Tuning a minibinder against pyruvate formate-lyase-activating enzyme

A phenylalanine on one helix of the target, pyruvate formate-lyase-activating enzyme from Bacillota, sits among the side chains of a 74-residue minibinder. All structures here are computed, and each binding change reflects a model's assessment of the interface rather than a measurement.

Target sequence: MAEIQGYIHSYESFGAVDGPGVRFVVFVSGCPLRCLYCHNPDTWIKTDGTLTSAEAVVSTICEYKNFIKNGGVTISGGEPLMQPAFCREILLRCKQEGLHTAIDTSGAVPLSTCRDTIDAADLILLDIKDIDAEDCKTLTGQTNENALALLSYCEETKKPVWIRHVLLPGYTLSDEKLHKMGETLASFSCIERVEINPFHKMGEYKWETIDRPYTLKEVSPPSAEDVSHAKEVLRSYGLPL

Starting binder: MDREFTDAELERFAIRYLEKGYSARYIAMLIKSALADKDNRSQQAFVRMVFRLLTPEQQREVLAEGGLTYEDLR

Structure prediction before any mutation:
């Protein structure tokens, strides 16, 4: 019987920002998107990661079990759903250990390839890159079609979702975008939380290591007032911020 | 099986964590999350060890970023 293996970029043993509580975060390698603000472009190519068995990943997670007991495990990275069988095996084994499980995903894969993996997680952290389909294609290389299909599936199956969204001046900060996001997301009862993350340039140096230009070099991060305003607009649609 | 970690074990985990080179803001977020989990003694002990291993300058930065006081980590 073949062992379930996949490509790992790195681990964050005490993650505080990737779901509820303190969690062990698994960063897989491989991503279908090329986001202009990508913080981890070294995760783009799957085979740049380390081939690792799901058993070995879970064994590592279990070393931290006492620390993450009230939080859980999040699978993130590039895009976990590019390796759905590997991701699912980790999730199921973590559940057998009594750990809460989450997937941090852009949703940028066809839903037909990942339903079983989505079903295996307790929580989906869904990154909505841009609520406008054409602007999403400009920002990431793909429309938001697959991400919205994933969200609709979560609604249909009553899967808890936390929405995550990067606030990026010139792309996602406008009132038009915020209102469109509010209108679109308000109909989803599966959304339990919305997190607004201000754009930052902390990953810019990694673009040089892969010999790619960082086109957002001259874009300033949003101000505290910009973030507060965005939250106020989204709250006016009843979203849980 | 839940067991108590020795100070030596906690120190090794904390050193491994700090070797990642996290910013003061990120460390503060960890500490705040752990302190909110009032019944997790291992997690509480871990973040106190992380804080203790920081330089005084790093400690001041972490407290400022987290809106925390030294008493919170007593």
């Amino acid at each position: 019987m073949a062992e379930i293996q996949g490509y790992i970029h790195s681990y964050e043993s005490f993650g505080a920002v990737d779901g509820p509580g303190v969690r062990f975060v698994v960063f897989v390698s491989g991503c279908p998107l090329r986001c202009l603000y990508c913080h981890n472009p070294d995760t783009w190519i799957k085979t740049d990661g380390t081939l690792t068995s799901a058993e070995a990943v879970v064994s590592t997670i279990c070393e931290y079990k006492n620390f993450i007991k009230n939080g859980g495990v999040t699978i993130s990275g590039g895009e976990p759903l590019m390796q759905p069988a590997f991701c699912r095996e980790i999730l199921l084994r973590c559940k057998q250990e009594g750990l809460h499980t989450a997937i941090d995903t852009s949703g940028a894969v066809p839903l037909s390839t990942c339903r079983d993996t989505i079903d295996a997680a307790d929580l989906i952290l869904l990154d909505i890159k841009d609520i406008d389909a054409e602007d999403c294609k400009t920002l990431t290389g793909q429309t938001n079609e697959n991400a919205l299909a994933l969200l609709s599936y979560c609604e249909e199956t009553k899967k808890p979702v936390w929405i995550r969204h990067v606030l990026l001046p010139g792309y996602t900060l406008s009132d038009e975008k915020l209102h469109k996001m509010g209108e679109t997301l308000a109909s989803f009862s599966c959304i339990e939380r919305v997190e607004i993350n201000p754009f930052h340039k902390m990953g810019e140096y990694k673009w040089e290591t892969i010999d790619r230009p960082y086109t957002l070099k001259e874009v300033s991060p949003p101000s505290a007032e910009d973030v507060s305003h965005a939250k106020e607009v989204l709250r006016s649609y009843g979203l849980p911020l | 099986m839940d067991r108590e970690f020795t100070d030596a074990e906690l120190e090794r985990f904390a050193i491994r964590y700090l070797e990642k080179g996290y910013s003061a803001r990120y460390i503060a977020m960890l500490i705040k999350s752990a302190l909110a989990d009032k019944d997790n003694r291992s997690q509480q002990a871990f973040v106190r060890m992380v804080f203790r291993l920081l330089t005084p300058e790093q400690q001041r930065e972490v407290l400022a970023e987290g809106g925390l006081t030294y008493e919170d980590l007593r």

That phenylalanine is target F67. The binder also covers a second patch around target E12, F14, V17 and V22. Mutations are always in the binder, and each variant is made from and compared with the baseline, the best design so far.

Would D to E at position 2 outperform the baseline? No, the two are predicted to roughly tie. This loop residue shifts its packing from target K69 to N66, but either acid forms the salt bridge with K69.

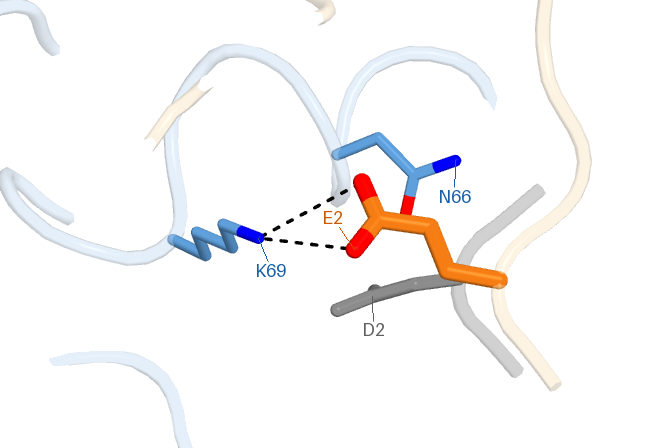
D to E at position 2 beside target N66 and K69, with the old side chain gray, the new one orange and target residues blue. These views use one predicted model apiece and draw its polar contacts as dashes; the discussion ignores those that don't recur across predictions.

Do F to L at position 5, F to I at position 13 and K to R at position 20 impair binding? Yes, predicted binding suffers badly. In the baseline, both phenylalanines lie against target F67 and the lysine hydrogen-bonds to the backbone of target Y11. Smaller side chains may cover F67 poorly, but the variant cannot be placed reliably and no single mutation can be blamed.

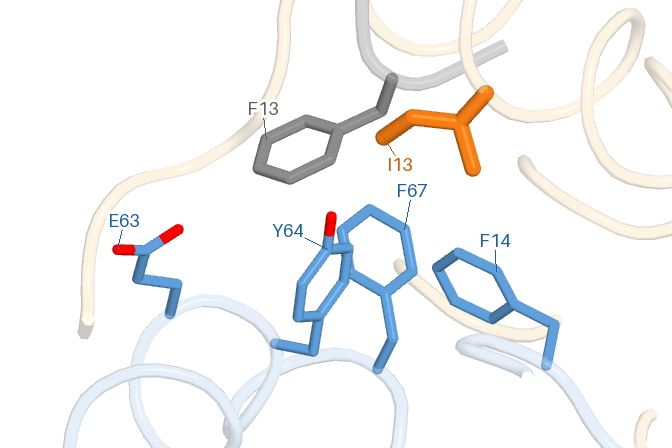
F to I at position 13, with target F14, Y64 and F67.

Does the binder hold on more tightly with Y to H at position 22, Y to R at position 26 and N to W at position 40? Seemingly not; its modelled grip loosens. Both tyrosines rest on target E12 in the baseline, while the asparagine bonds to the backbone of target N66. Where their replacements sit is uncertain.

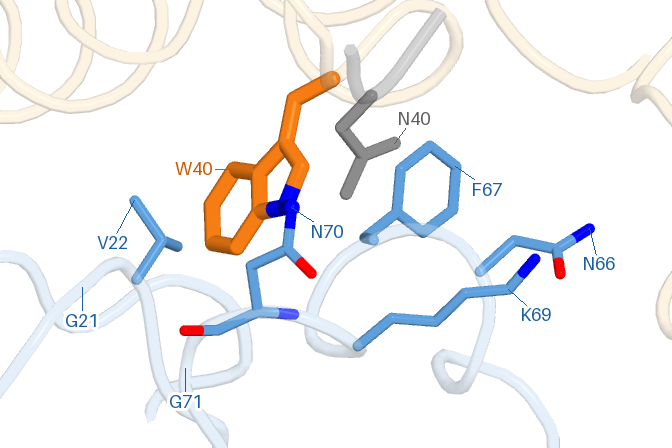
N to W at position 40, with target N66, F67, K69 and N70.

How does affinity change with Y to K at position 22, R to F at position 25 and A to E at position 34? Predicted affinity falls sharply, leaving no dependable pose. Originally the tyrosine touches target E12, the arginine has no consistent partner and the alanine grazes target V22. A charge near that nonpolar valine may be costly, though the effects cannot be separated.

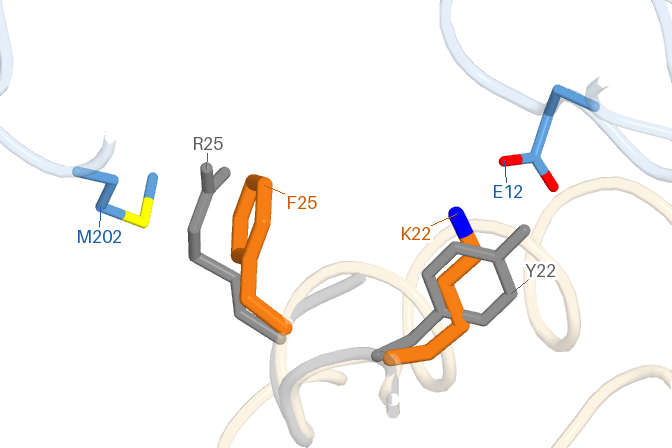
Y to K at position 22 and R to F at position 25, overlaid on the baseline pose with target E12 and M202.

Is it true that F to V at position 13, Y to F at position 17 and L to H at position 30 leave the binder behind the baseline? True, it is predicted to bind far less well. The original three cover target F14, V22, Y64 and F67. The new contacts are unresolved, but a small valine and a polar histidine plausibly suit this hydrophobic surface less.

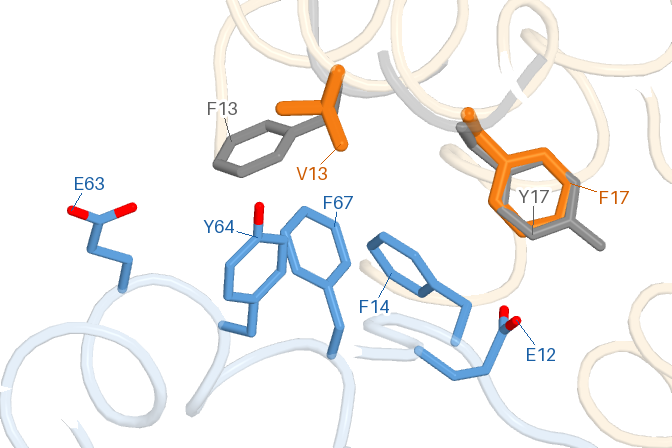
F to V at position 13 and Y to F at position 17, overlaid on the baseline pose with target F14, Y64 and F67.

Is binding lost with A to G at position 34? No, a large gain is predicted, and this variant becomes the baseline. Both residues, in the second helix, only brush target V22, so the contacts do not explain the gain.

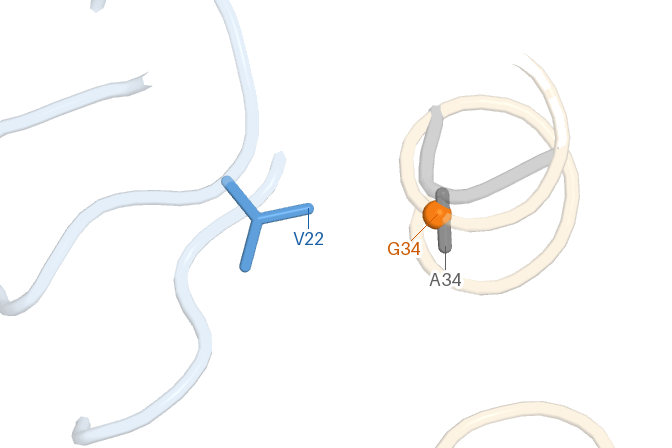
A to G at position 34, with target V22.

Would N to M at position 40 beat this baseline? No, it is predicted to underperform by a wide margin. The loop asparagine now hydrogen-bonds to the backbone of target N66 and F67. Methionine lies against target K69 and N70 without those bonds, and binder D37 stops packing on N70, suggesting a poorer fit of the loop.

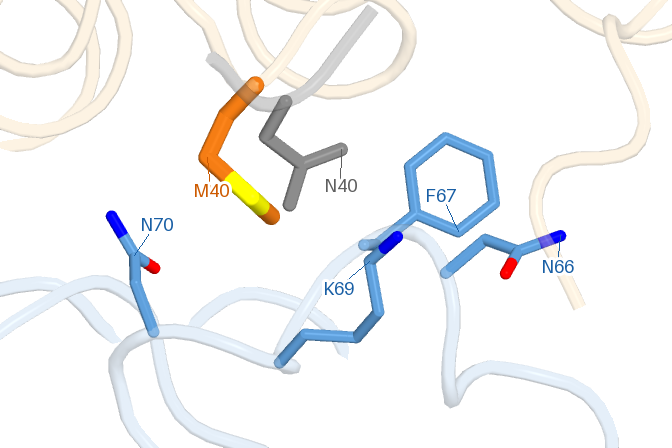
N to M at position 40, with target N66, F67, K69 and N70.

Does L to W at position 30 impair binding? Yes, computed binding weakens. Tryptophan keeps the second helix's contacts with target F14 and V22 and adds A16, while binder Y26 gains bonds to the target backbone. However, binder K20 and N40 each lose one, and binder S42 leaves target F67. The bulky ring may shift the whole interface.

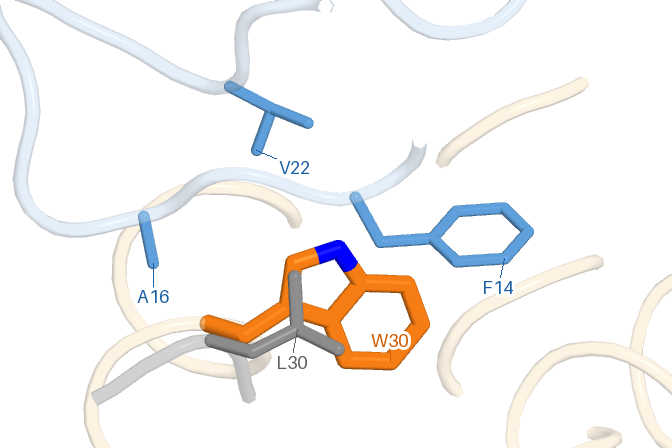
L to W at position 30, with target F14, A16 and V22.

Does Q to L at position 43 give a tighter hold? Seemingly yes; the predicted grip tightens, and the mutation is kept. This third-helix residue still touches target V22, but trades a hydrogen bond to the backbone of target F67 for packing against that residue. A nonpolar side chain probably fits better between two hydrophobic neighbors.

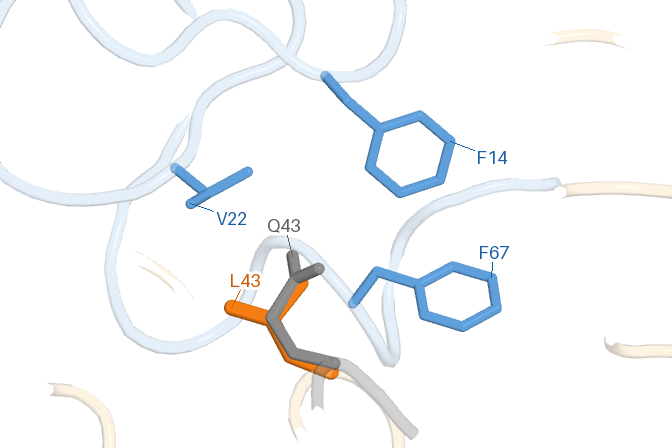
Q to L at position 43, with target F14, V22 and F67.

What happens to affinity with R to K at position 16, L to E at position 30 and D to S at position 37? Predicted affinity drops steeply. In the baseline, the arginine bonds to target Y64, the aspartate bonds to target N70, and the leucine covers target F14 and V22. Burying a charge in the leucine's place is a likely problem, but the pose is unreliable and all three could contribute.

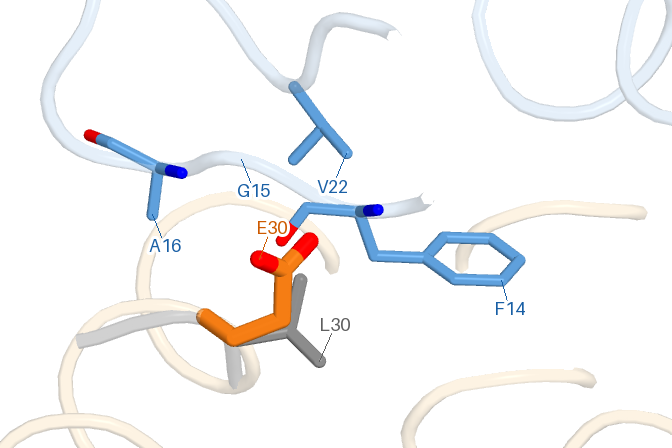
L to E at position 30, overlaid on the baseline pose with target F14, A16 and V22.

Is it true that the binder falls short with N to L at position 40, S to Q at position 42 and F to V at position 46? False; it is expected to bind about as well. Positions 42 and 46 keep their partners. Leucine gives up a backbone bond to target F67 but packs against it, and the backbone of binder R3 gains a bond to target N66, which may compensate. The baseline stays.

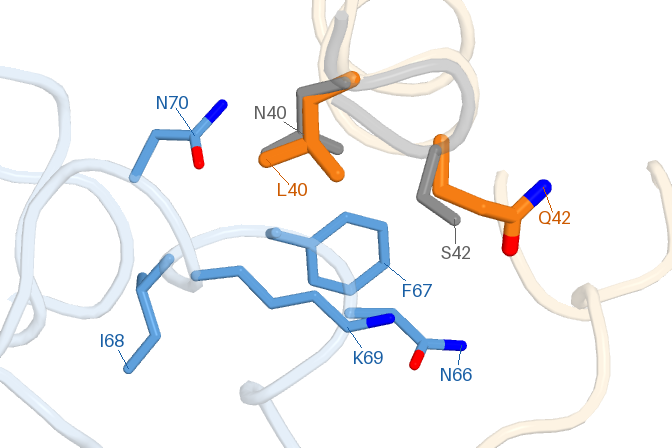
N to L at position 40 and S to Q at position 42, with target N66, F67 and K69.

Is binding lost with Y to M at position 26? No, it is essentially preserved in the prediction. Methionine drops the tyrosine's hydrogen bond and packing with target E12 but still meets target V17, so nonpolar contact may be enough here. The mutation is not carried forward.

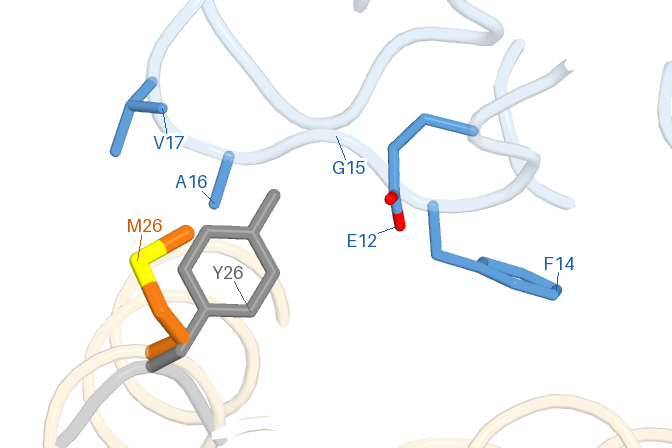
Y to M at position 26, with target E12 and V17.

Would D to Q at position 37 outperform the baseline? No, it is predicted to bind less well. The loop aspartate rests on target N70 and hydrogen-bonds to it, whereas the longer glutamine only skims target G21, V22 and N70. Losing that polar anchor probably accounts for the decline.

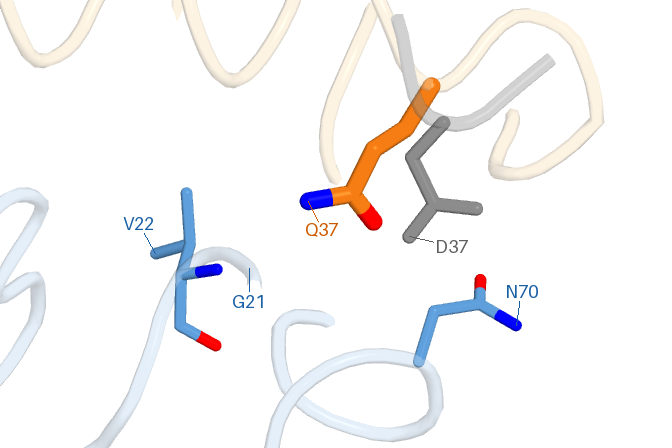
D to Q at position 37, with target G21, V22 and N70.

Do S to T at position 33, S to A at position 42 and F to L at position 46 impair binding? No, they improve predicted binding, and all three join the baseline. Threonine settles against target G21 and V22, where serine makes little contact. Alanine retains target N66 and F67, leucine retains target F14 and F67, and binder F13 now reaches F14 too. Closer nonpolar packing may explain the shared gain.

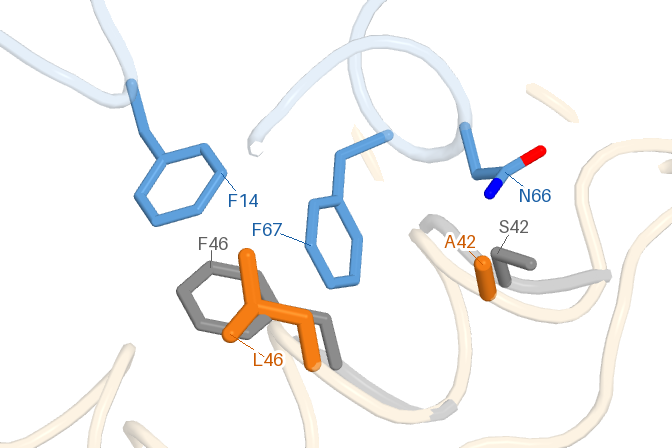
S to A at position 42 and F to L at position 46, with target F14, N66 and F67.

Does the binder hold on more tightly with Y to R at position 17? Seemingly not; its modelled grip loosens greatly. Arginine in the first helix still touches target F14 and even adds a salt bridge with target E12. That apparently cannot replace an aromatic ring beside the phenylalanine.

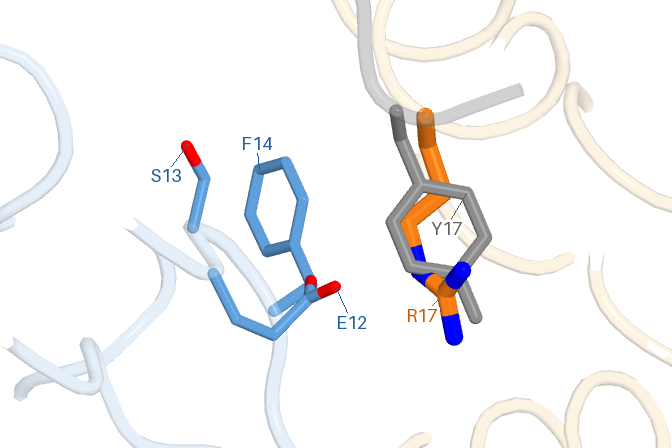
Y to R at position 17, with target E12, S13 and F14.

How does affinity respond to N to E at position 40? Predicted affinity falls. Glutamate forms a salt bridge with target K69 but loses the backbone bonds to target N66 and F67. Like methionine, it lacks the F67 packing that may offset this loss in the leucine variant.

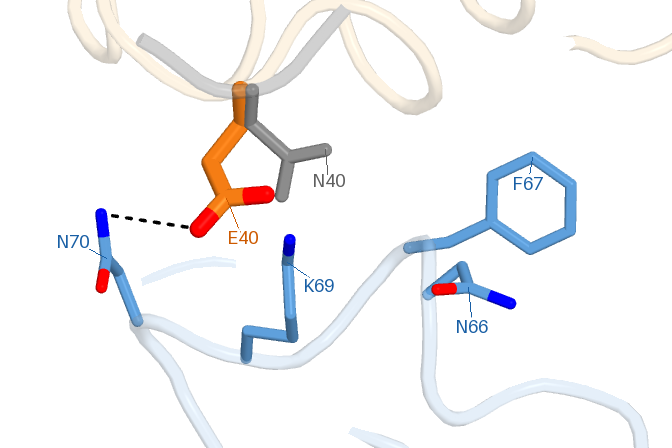
N to E at position 40, with target N66, F67, K69 and N70.

Is it true that D to Q at position 2 weakens the binder? False; computed binding is about level, and the baseline stands. Neutral glutamine loses the salt bridge and scarcely reaches target N66 and K69, so that charge pair seems to contribute little.

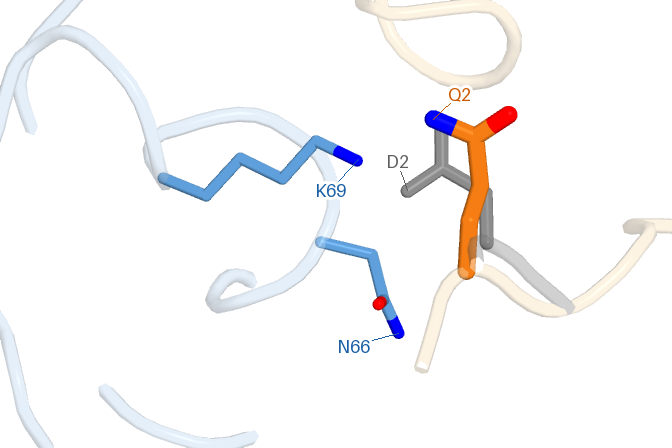
D to Q at position 2, with target N66 and K69.

Is binding lost with Y to D at position 22? No, predicted binding is roughly preserved, and the tyrosine stays. Aspartate replaces packing on target E12 with a nearby like charge, and binder K20 loses its backbone bond to target Y11. New contacts from binder Y17 and K20 to E12 may make up the difference.

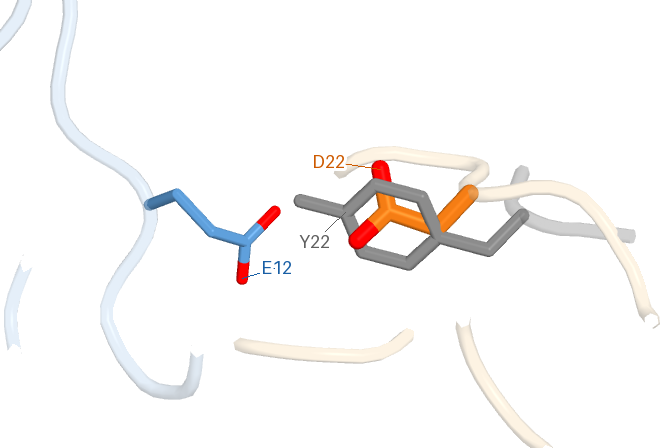
Y to D at position 22, with target E12.

The best design overall carries T33, G34, A42, L43 and L46. Its interface is confidently modelled, and it is predicted to bind far better than the start.

Final binder: MDREFTDAELERFAIRYLEKGYSARYIAMLIKTGLADKDNRALQALVRMVFRLLTPEQQREVLAEGGLTYEDLR

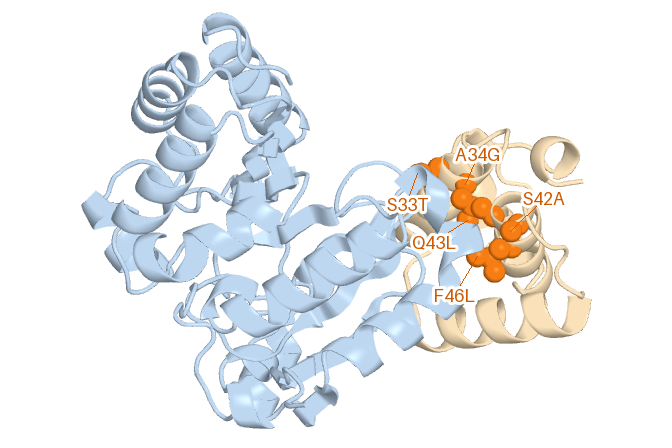
The final complex, with the target pale blue, the binder pale orange and side chains that differ from the start as orange spheres.

The predictions favor hydrophobic cover over target F14, V22 and F67. On the binder, that means an aromatic ring at 17, leucines at 30 and 43, and probably phenylalanines at 5 and 13, which are changed only in groups. They also favor glycine at 34 and the combination of T33, A42 and L46. In the binder's loop, the short polar D37 and N40 suit target N70 and the nearby backbone, while positions 2, 22 and 26 tolerate some change. The predictions argue against tryptophan and probably polar residues at 30, glutamine at 37, methionine at 40, and trading the ring at 17 or the backbone bonds at 40 for a salt bridge.